Mutants of a minibinder against an AsnC family transcriptional regulator

Target, an AsnC family transcriptional regulator from an Oceanospirillaceae bacterium: MGPMQEVQTVNTELDEFDKQIIRALQGNGRLTNVELADMANLSPSACHRRLKSLLEADYFDKFTGIVNPAHFGYTGTAIVSMRLDAQQEDLFQQFEDAVRLVPQVKACYLMTGEFDYQLTVIYKDTQHFEELYYKTLLRLPGVNTTKTQMVLRKVHNTQEVPIT

Starting minibinder, 94 residues: SRAREPNPPSEAELRAFAEEWFRRNGIIPSEEELGSLMMFFALMTREDIRAVLRGDSPYKRVELRLIRPAPDPADHEWAISLTHVKDPERRARR

A model of the two together, with the target as the first chain:
């Protein structure tokens, strides 16, 4: 099986071989080049060159390990929506700078609608969440109103992108 | 806040408050739903909780939404949320 198209450098268009490389690595970032090449039906050298080109073209945001949070006592998740006073333009930037420093905030999105920000917050237990809420979250710049929802089930959560 | 109350409610008190809230709303809660409300009440003083039970708290509201109706009402699934608006008077006296 020879490659139909070798990646020489600046080719940023995806063919089916490139798509198979991306799909495989989304599922397992620890694949060796030989394993990846086999899955994509490429020679190891062609796979290496294609992967290098994909990395250079920014097709992968990052490679990281996903830790099991239960091993560190993180058994709960809350969604906390926040409305700021919204009286100063720099207040939103101050809030954003501060929220990035809170390690228990796993995600923060600027929203359309009634609330300005939606936070995904992990916690260990009720006491931990109460302390985090009052000592940190409510003290974030400009926070006026919060709406807190407990996550009952994590039905689906993936970083994968459909590669068609 | 529990931080502002010298003798915060015990777990047993929180459970009793939460059971009363569900009773007043005509709901038979699951243990998970009960636990969620207990967590919200842990963020409150006893006075705040009693105001929520009466439905007259201007700064802390518990809201309920039916997610999944069932033929037996005891099997309904409910989403529970807490809305907390900061009290301007308490902020000024901090």
């Amino acid at each position: 099986m020879g490659p139909m198209q070798e990646v020489q450098t600046v080719n940023t268009e995806l063919d089916e071989f490139d798509k198979q490389i991306i799909r495989a690595l989304q599922g397992n970032g620890r694949l060796t080049n030989v394993e990846l090449a086999d899955m994509a039906n490429l020679s190891p050298s062609a796979c290496h060159r294609r992967l290098k080109s994909l990395l250079e073209a920014d097709y992968f945001d990052k490679f990281t390990g996903i830790v099991n949070p239960a091993h560190f006592g993180y058994t709960g998740t809350a969604i906390v929506s926040m409305r700021l006073d919204a009286q100063q333009e720099d207040l939103f930037q101050q809030f954003e700078d501060a929220v990035r420093l809170v390690p228990q905030v796993k995600a923060c999105y600027l929203m359309t609608g009634e609330f300005d920000y939606q936070l995904t917050v992990i916690y260990k237990d009720t006491q931990h969440f109460e302390e985090l809420y009052y000592k940190t979250l409510l003290r974030l710049p400009g926070v006026n109103t919060t709406k807190t929802q407990m996550v009952l089930r994590k039905v689906h959560n993936t970083q994968e992108v459909p590669i068609t | 806040s529990r931080a502002r109350e010298p003798n915060p409610p015990s777990e047993a008190e929180l459970r009793a408050f939460a059971e009363e809230w569900f009773r007043r709303n005509g709901i038979i809660p699951s243990e998970e739903e009960l636990g969620s409300l207990m967590m919200f009440f842990a963020l409150m003083t006893r006075e705040d909780i009693r105001a929520v039970l009466r439905g007259d708290s201007p700064y802390k509201r518990v809201e309920l939404r039916l997610i999944r109706p069932a033929p037996d009402p005891a099997d309904h699934e409910w989403a529970i949320s807490l809305t907390h608006v900061k009290d301007p008077e308490r902020r000024a006296r901090r």

The site on the target combines a strand, N144 to M150, with a helical surface carrying T126, F129, E130, Y133, Y134 and L138, plus nearby loops. The binder's second strand pairs with the target strand through backbone hydrogen bonds, while its second helix lies across both parts of the site. All structures and effects on binding come from a prediction model, so they are presumably sensible estimates, but none has been measured.

1. Q: What does F40S do in the binder's second helix?

A: Predicted binding is weaker than for the starting design, which is kept. F40 rests against target T148 and M150, and with serine the binder has no reliable placement. Serine is probably too small to cover that patch.

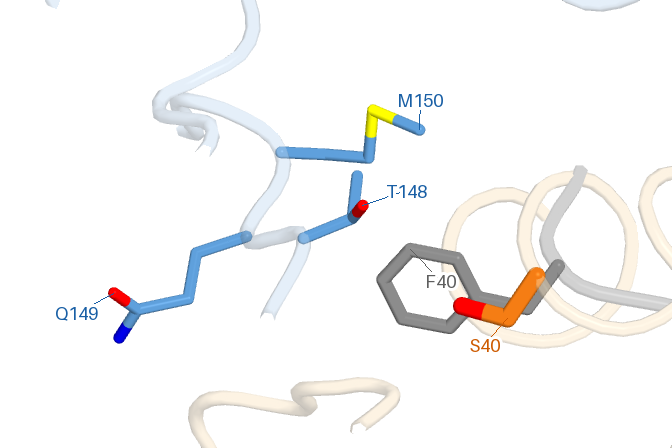
F40S, with the old side chain gray, the new one orange, and target T148, Q149 and M150 blue. Each close-up shows one of several predicted models, with close polar atoms joined by dashes; a bond that most other predictions lack is treated as absent in the text.

2. Q: How does K86Y fare, in the loop after the binder's second strand?

A: It scores far below the start. K86 touches target L138, V143 and N144, hydrogen bonds to the backbone of the first two, and pairs its own backbone with N144. The mutant's position is uncertain. A rigid ring presumably cannot replace a flexible chain whose amine reaches backbone carbonyls.

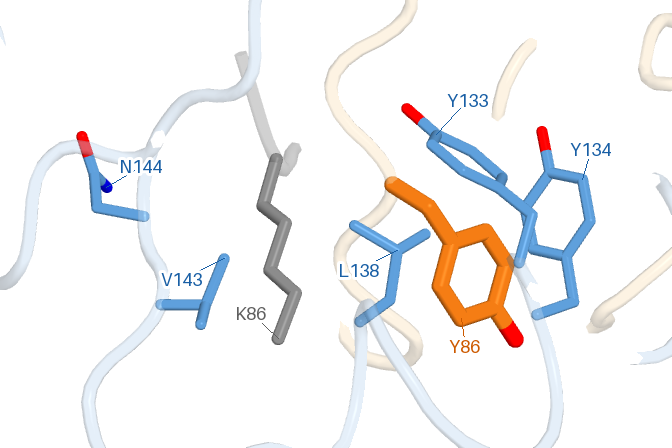
K86Y laid onto the earlier design's pose, near target Y134, L138, V143 and N144.

3. Q: What happens when F40E puts an acid in the binder's second helix?

A: The mutant scores below the start and is dropped. No dependable complex emerges once the ring against target T148 and M150 is gone. A carboxylate is likely costly to bury beside methionine.

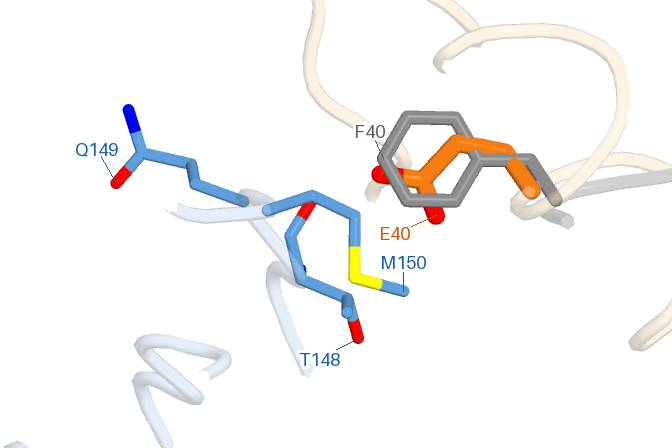
F40E beside target T148, Q149 and M150.

4. Q: And when F40Y adds a hydroxyl to that ring?

A: Predicted binding is stronger, making this the best design so far. Y40 retains the packing against target T148 and M150 and adds hydrogen bonds to the backbone of both, which plausibly explains the gain. Elsewhere, binder D87 gains a backbone hydrogen bond to target N144, and binder R90 and R94 form salt bridges with target D85 and D116, respectively.

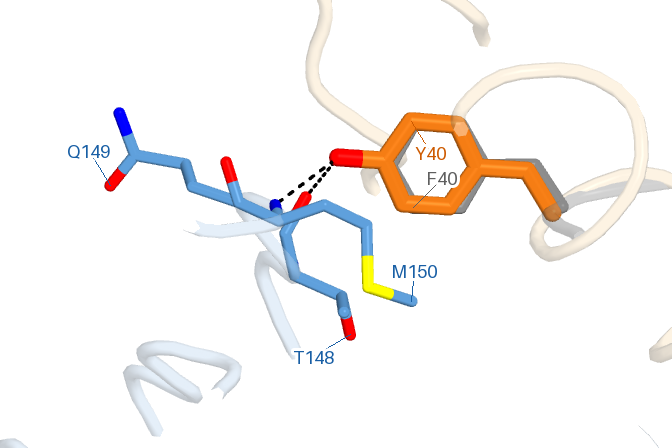
F40Y beside target T148, Q149 and M150.

5. Q: With Y40 carried forward, what is the effect of K86P in the binder?

A: Predicted binding is much weaker, so lysine stays. The model cannot settle on a bound arrangement. Proline has neither an amine for the backbone of target L138 and V143 nor a backbone NH for pairing with N144, and either absence could matter.

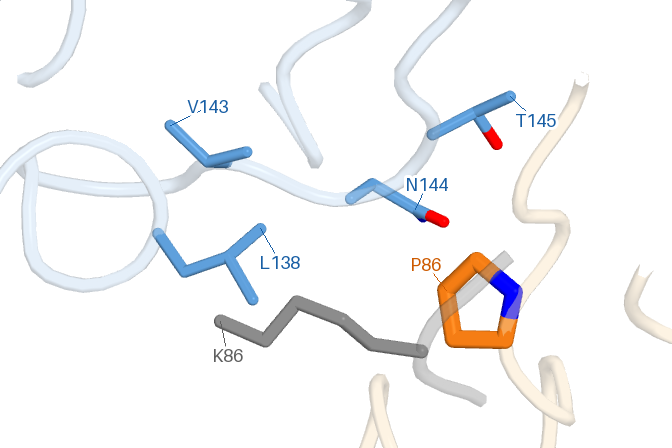
K86P near target L138, V143, N144 and T145.

6. Q: How do S36T and Y40S fare together in the binder's second helix?

A: The pair scores far below the best design so far. Binder S36 had touched target M150, and Y40 had both packed and hydrogen bonded at T148 and M150. The mutant docks unreliably. Loss of the ring is a likely cause, given F40S, but the two mutations are not separated here.

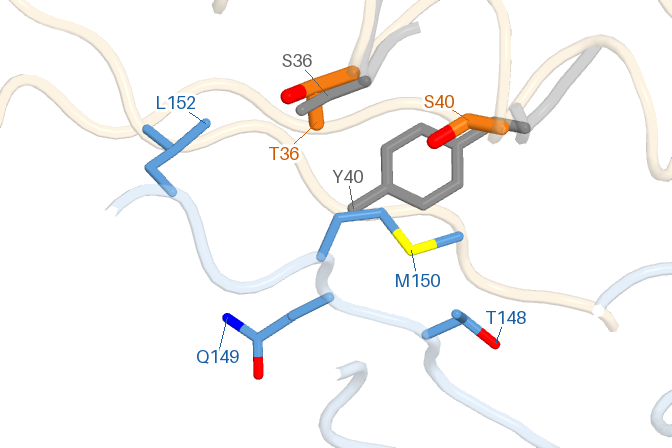
Y40S and S36T near target T148, M150 and L152.

7. Q: What does R90Y do in the binder's tail?

A: Predicted binding is about the same, and R90 is retained. Tyrosine trades the salt bridge with target D85 for a hydrogen bond to it and packing against target D85 and Q87, while binder S36 loses touch with target M150. The gains and losses may roughly cancel.

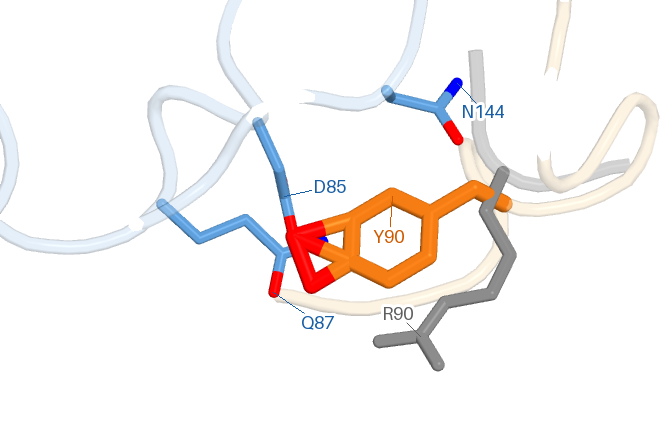
R90Y near target D85, Q87 and N144.

8. Q: What follows from the binder charge reversal K86D?

A: This mutant falls far below the best design so far, and its placement is doubtful. Aspartate is short and cannot donate lysine's hydrogen bonds to the backbone of target L138 and V143. Tyrosine, proline and aspartate all lack the long, amine-tipped chain this spot appears to favor.

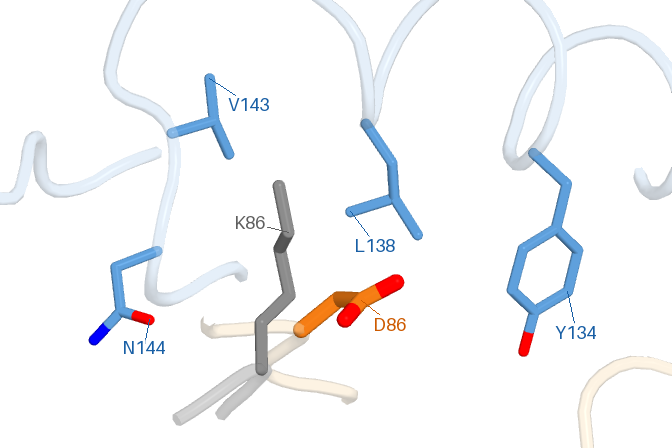
K86D laid onto the earlier design's pose, near target L138, V143 and N144.

9. Q: How does L82V, in the binder's second strand, compare?

A: Predicted binding is weaker, so leucine remains. The backbone hydrogen bond with target T148 survives, leaving no local explanation. Elsewhere, binder S36 loses target M150 and binder M39 loses target T126 and F129. Binder K60 gains a hydrogen bond to target Y134, and binder E63 a salt bridge with target K147. Valine may subtly shift how the helix sits.

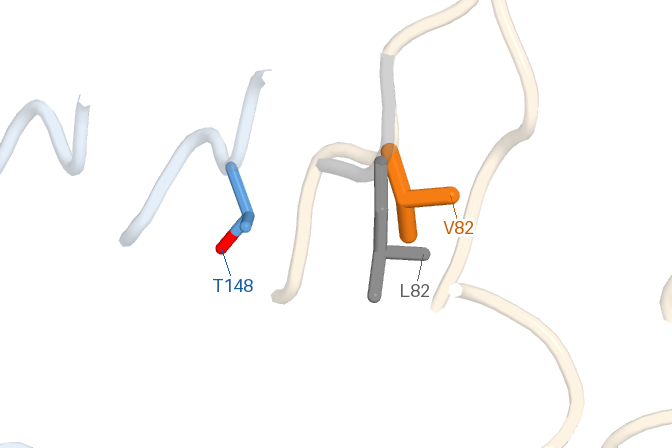
L82V beside target T148.

10. Q: What does R91A do in the binder's tail?

A: It scores above the best design so far and is carried forward with Y40. R91 sat near the positive charge of target R83, whereas alanine only grazes target R83, N144 and T145. Relief of repulsion is the likely benefit. Binder R90 gains packing against target D85, and binder R94 a backbone hydrogen bond to target R83, although binder S36, M39 and E77 lose contacts with target M150, F129 and R153, respectively.

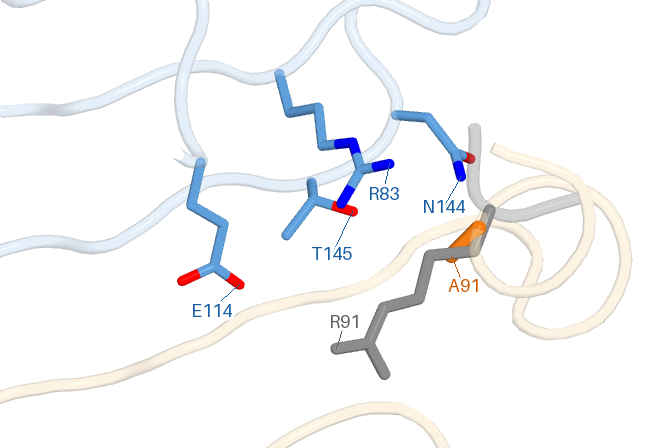
R91A near target R83, E114, N144 and T145.

11. Q: What comes of M39Y in the binder's second helix plus S81Y in its second strand?

A: Predicted binding is far weaker, and neither is kept. Y39 still meets target Y123, T126 and M150 and adds a hydrogen bond to T126. Binder Y81 keeps serine's contact with target K147 and also reaches Q149. These contacts do not explain the drop, though either ring might crowd the interface.

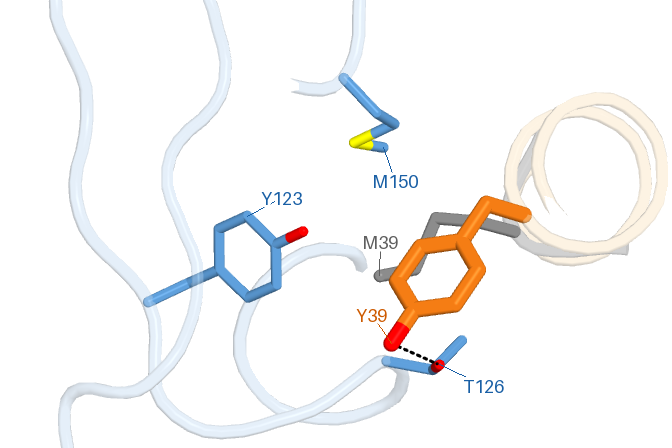
M39Y among target Y123, T126 and M150.

12. Q: How do K60D and S81E, in the binder's first and second strands, fare together?

A: They score far below the best design so far. Binder K60 had only brushed target Y134, and binder S81 had rested against target K147. Glutamate might seem a natural partner for that lysine, yet no trustworthy complex is predicted. Either acid, or both, could be responsible.

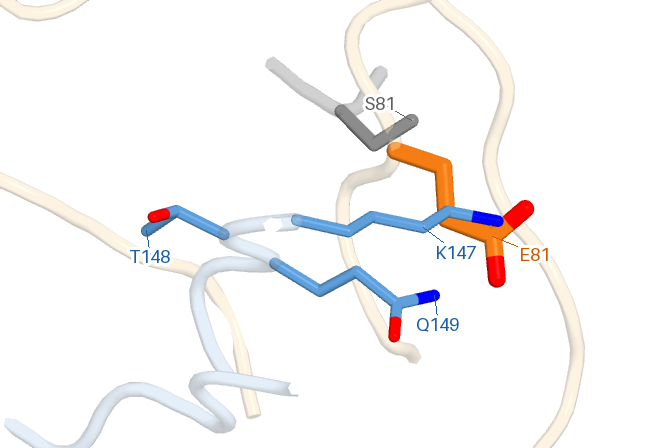
S81E laid onto the earlier design's pose, beside target K147, T148 and Q149.

13. Q: What about S36I and K60F together in the binder?

A: Predicted binding is much stronger, and both join Y40 and A91 in the best design so far. S36 had only skimmed target M150 and L152, while I36 packs against M150, a fitting nonpolar match. Binder F60, like the lysine, hardly reaches target Y134. Binder H84 shifts its packing from target L138 to Y134, and binder K86 picks up L138. Isoleucine offers the more visible explanation, but neither mutation is tested alone.

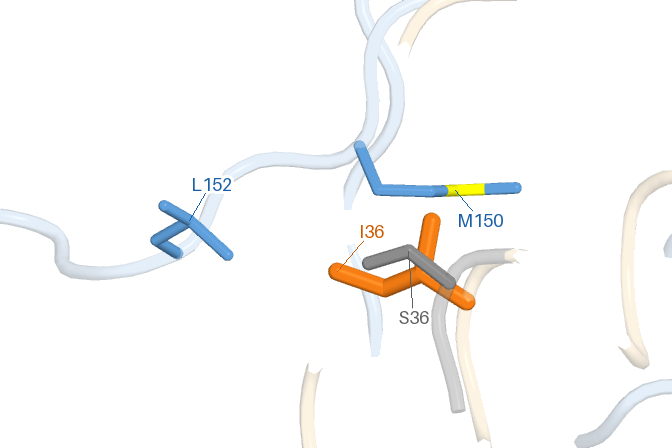
S36I beside target M150 and L152.

14. Q: What does the charge reversal R93D do near the binder's end?

A: It scores about level with the best design so far and is not adopted. Neither side chain makes lasting contact with the target, which probably explains the indifference to charge.

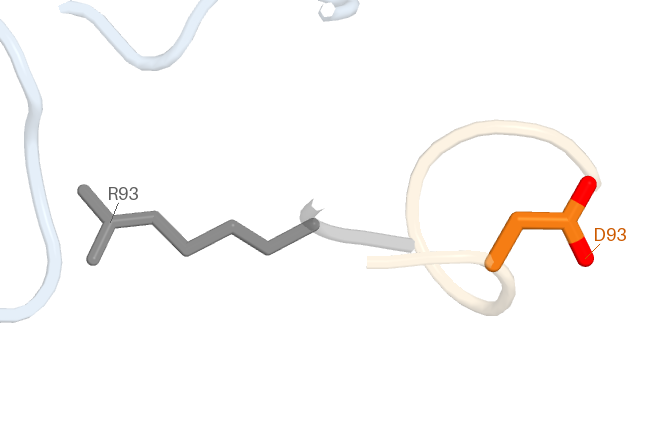
R93D, with the old binder laid onto the new pose and no target residue close enough to draw.

15. Q: How do Y40T and R93E combine in the binder?

A: Predicted binding is weaker, and both are dropped. T40 has no consistent target contact, giving up tyrosine's packing and hydrogen bonds at target T148 and M150. Binder position 93 remains out of contact. Since R93D changed little, Y40T is the likelier cause, though it is not isolated.

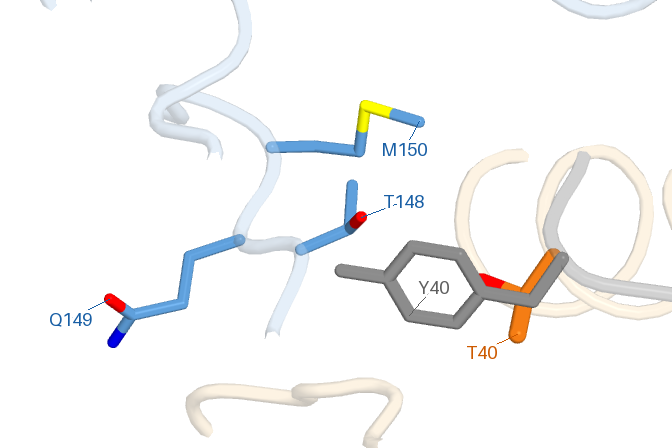
Y40T beside target T148, Q149 and M150.

The best design overall is mutant 13, which carries S36I, F40Y, K60F and R91A. It scores far above the start, and its interface is predicted with confidence.

Final sequence: SRAREPNPPSEAELRAFAEEWFRRNGIIPSEEELGILMMYFALMTREDIRAVLRGDSPYFRVELRLIRPAPDPADHEWAISLTHVKDPERAARR

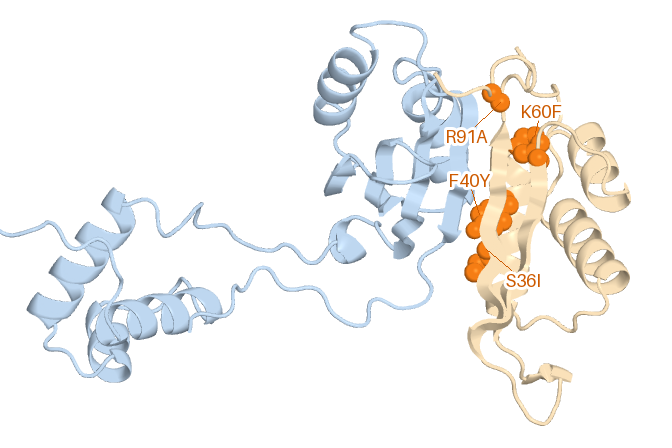
The final complex, with the target pale blue, the binder pale orange, and side chains that differ from the start as orange spheres.

The predictions favor a binder that pairs with the target's strand and covers the adjoining surface with a helix. Binder L82, H84 and K86 make backbone hydrogen bonds with target T148, T146 and N144. Leucine is preferred to valine at 82. At 86, lysine reaches the backbone of target L138 and V143, and every replacement tried scores far below it.

On the binder's helix, position 40 favors an aromatic ring, especially tyrosine, which both covers target T148 and M150 and bonds to their backbone. Nonpolar M39 and L43 on the binder cover the target's helical surface. Isoleucine at binder position 36, against target M150, is favored in combination with F60.

In the binder's tail, the predictions favor small, neutral alanine over arginine at 91, near target R83, and tolerate tyrosine at 90 and aspartate at 93. They argue against small or acidic residues at binder position 40, and against the pairs M39Y with S81Y and K60D with S81E.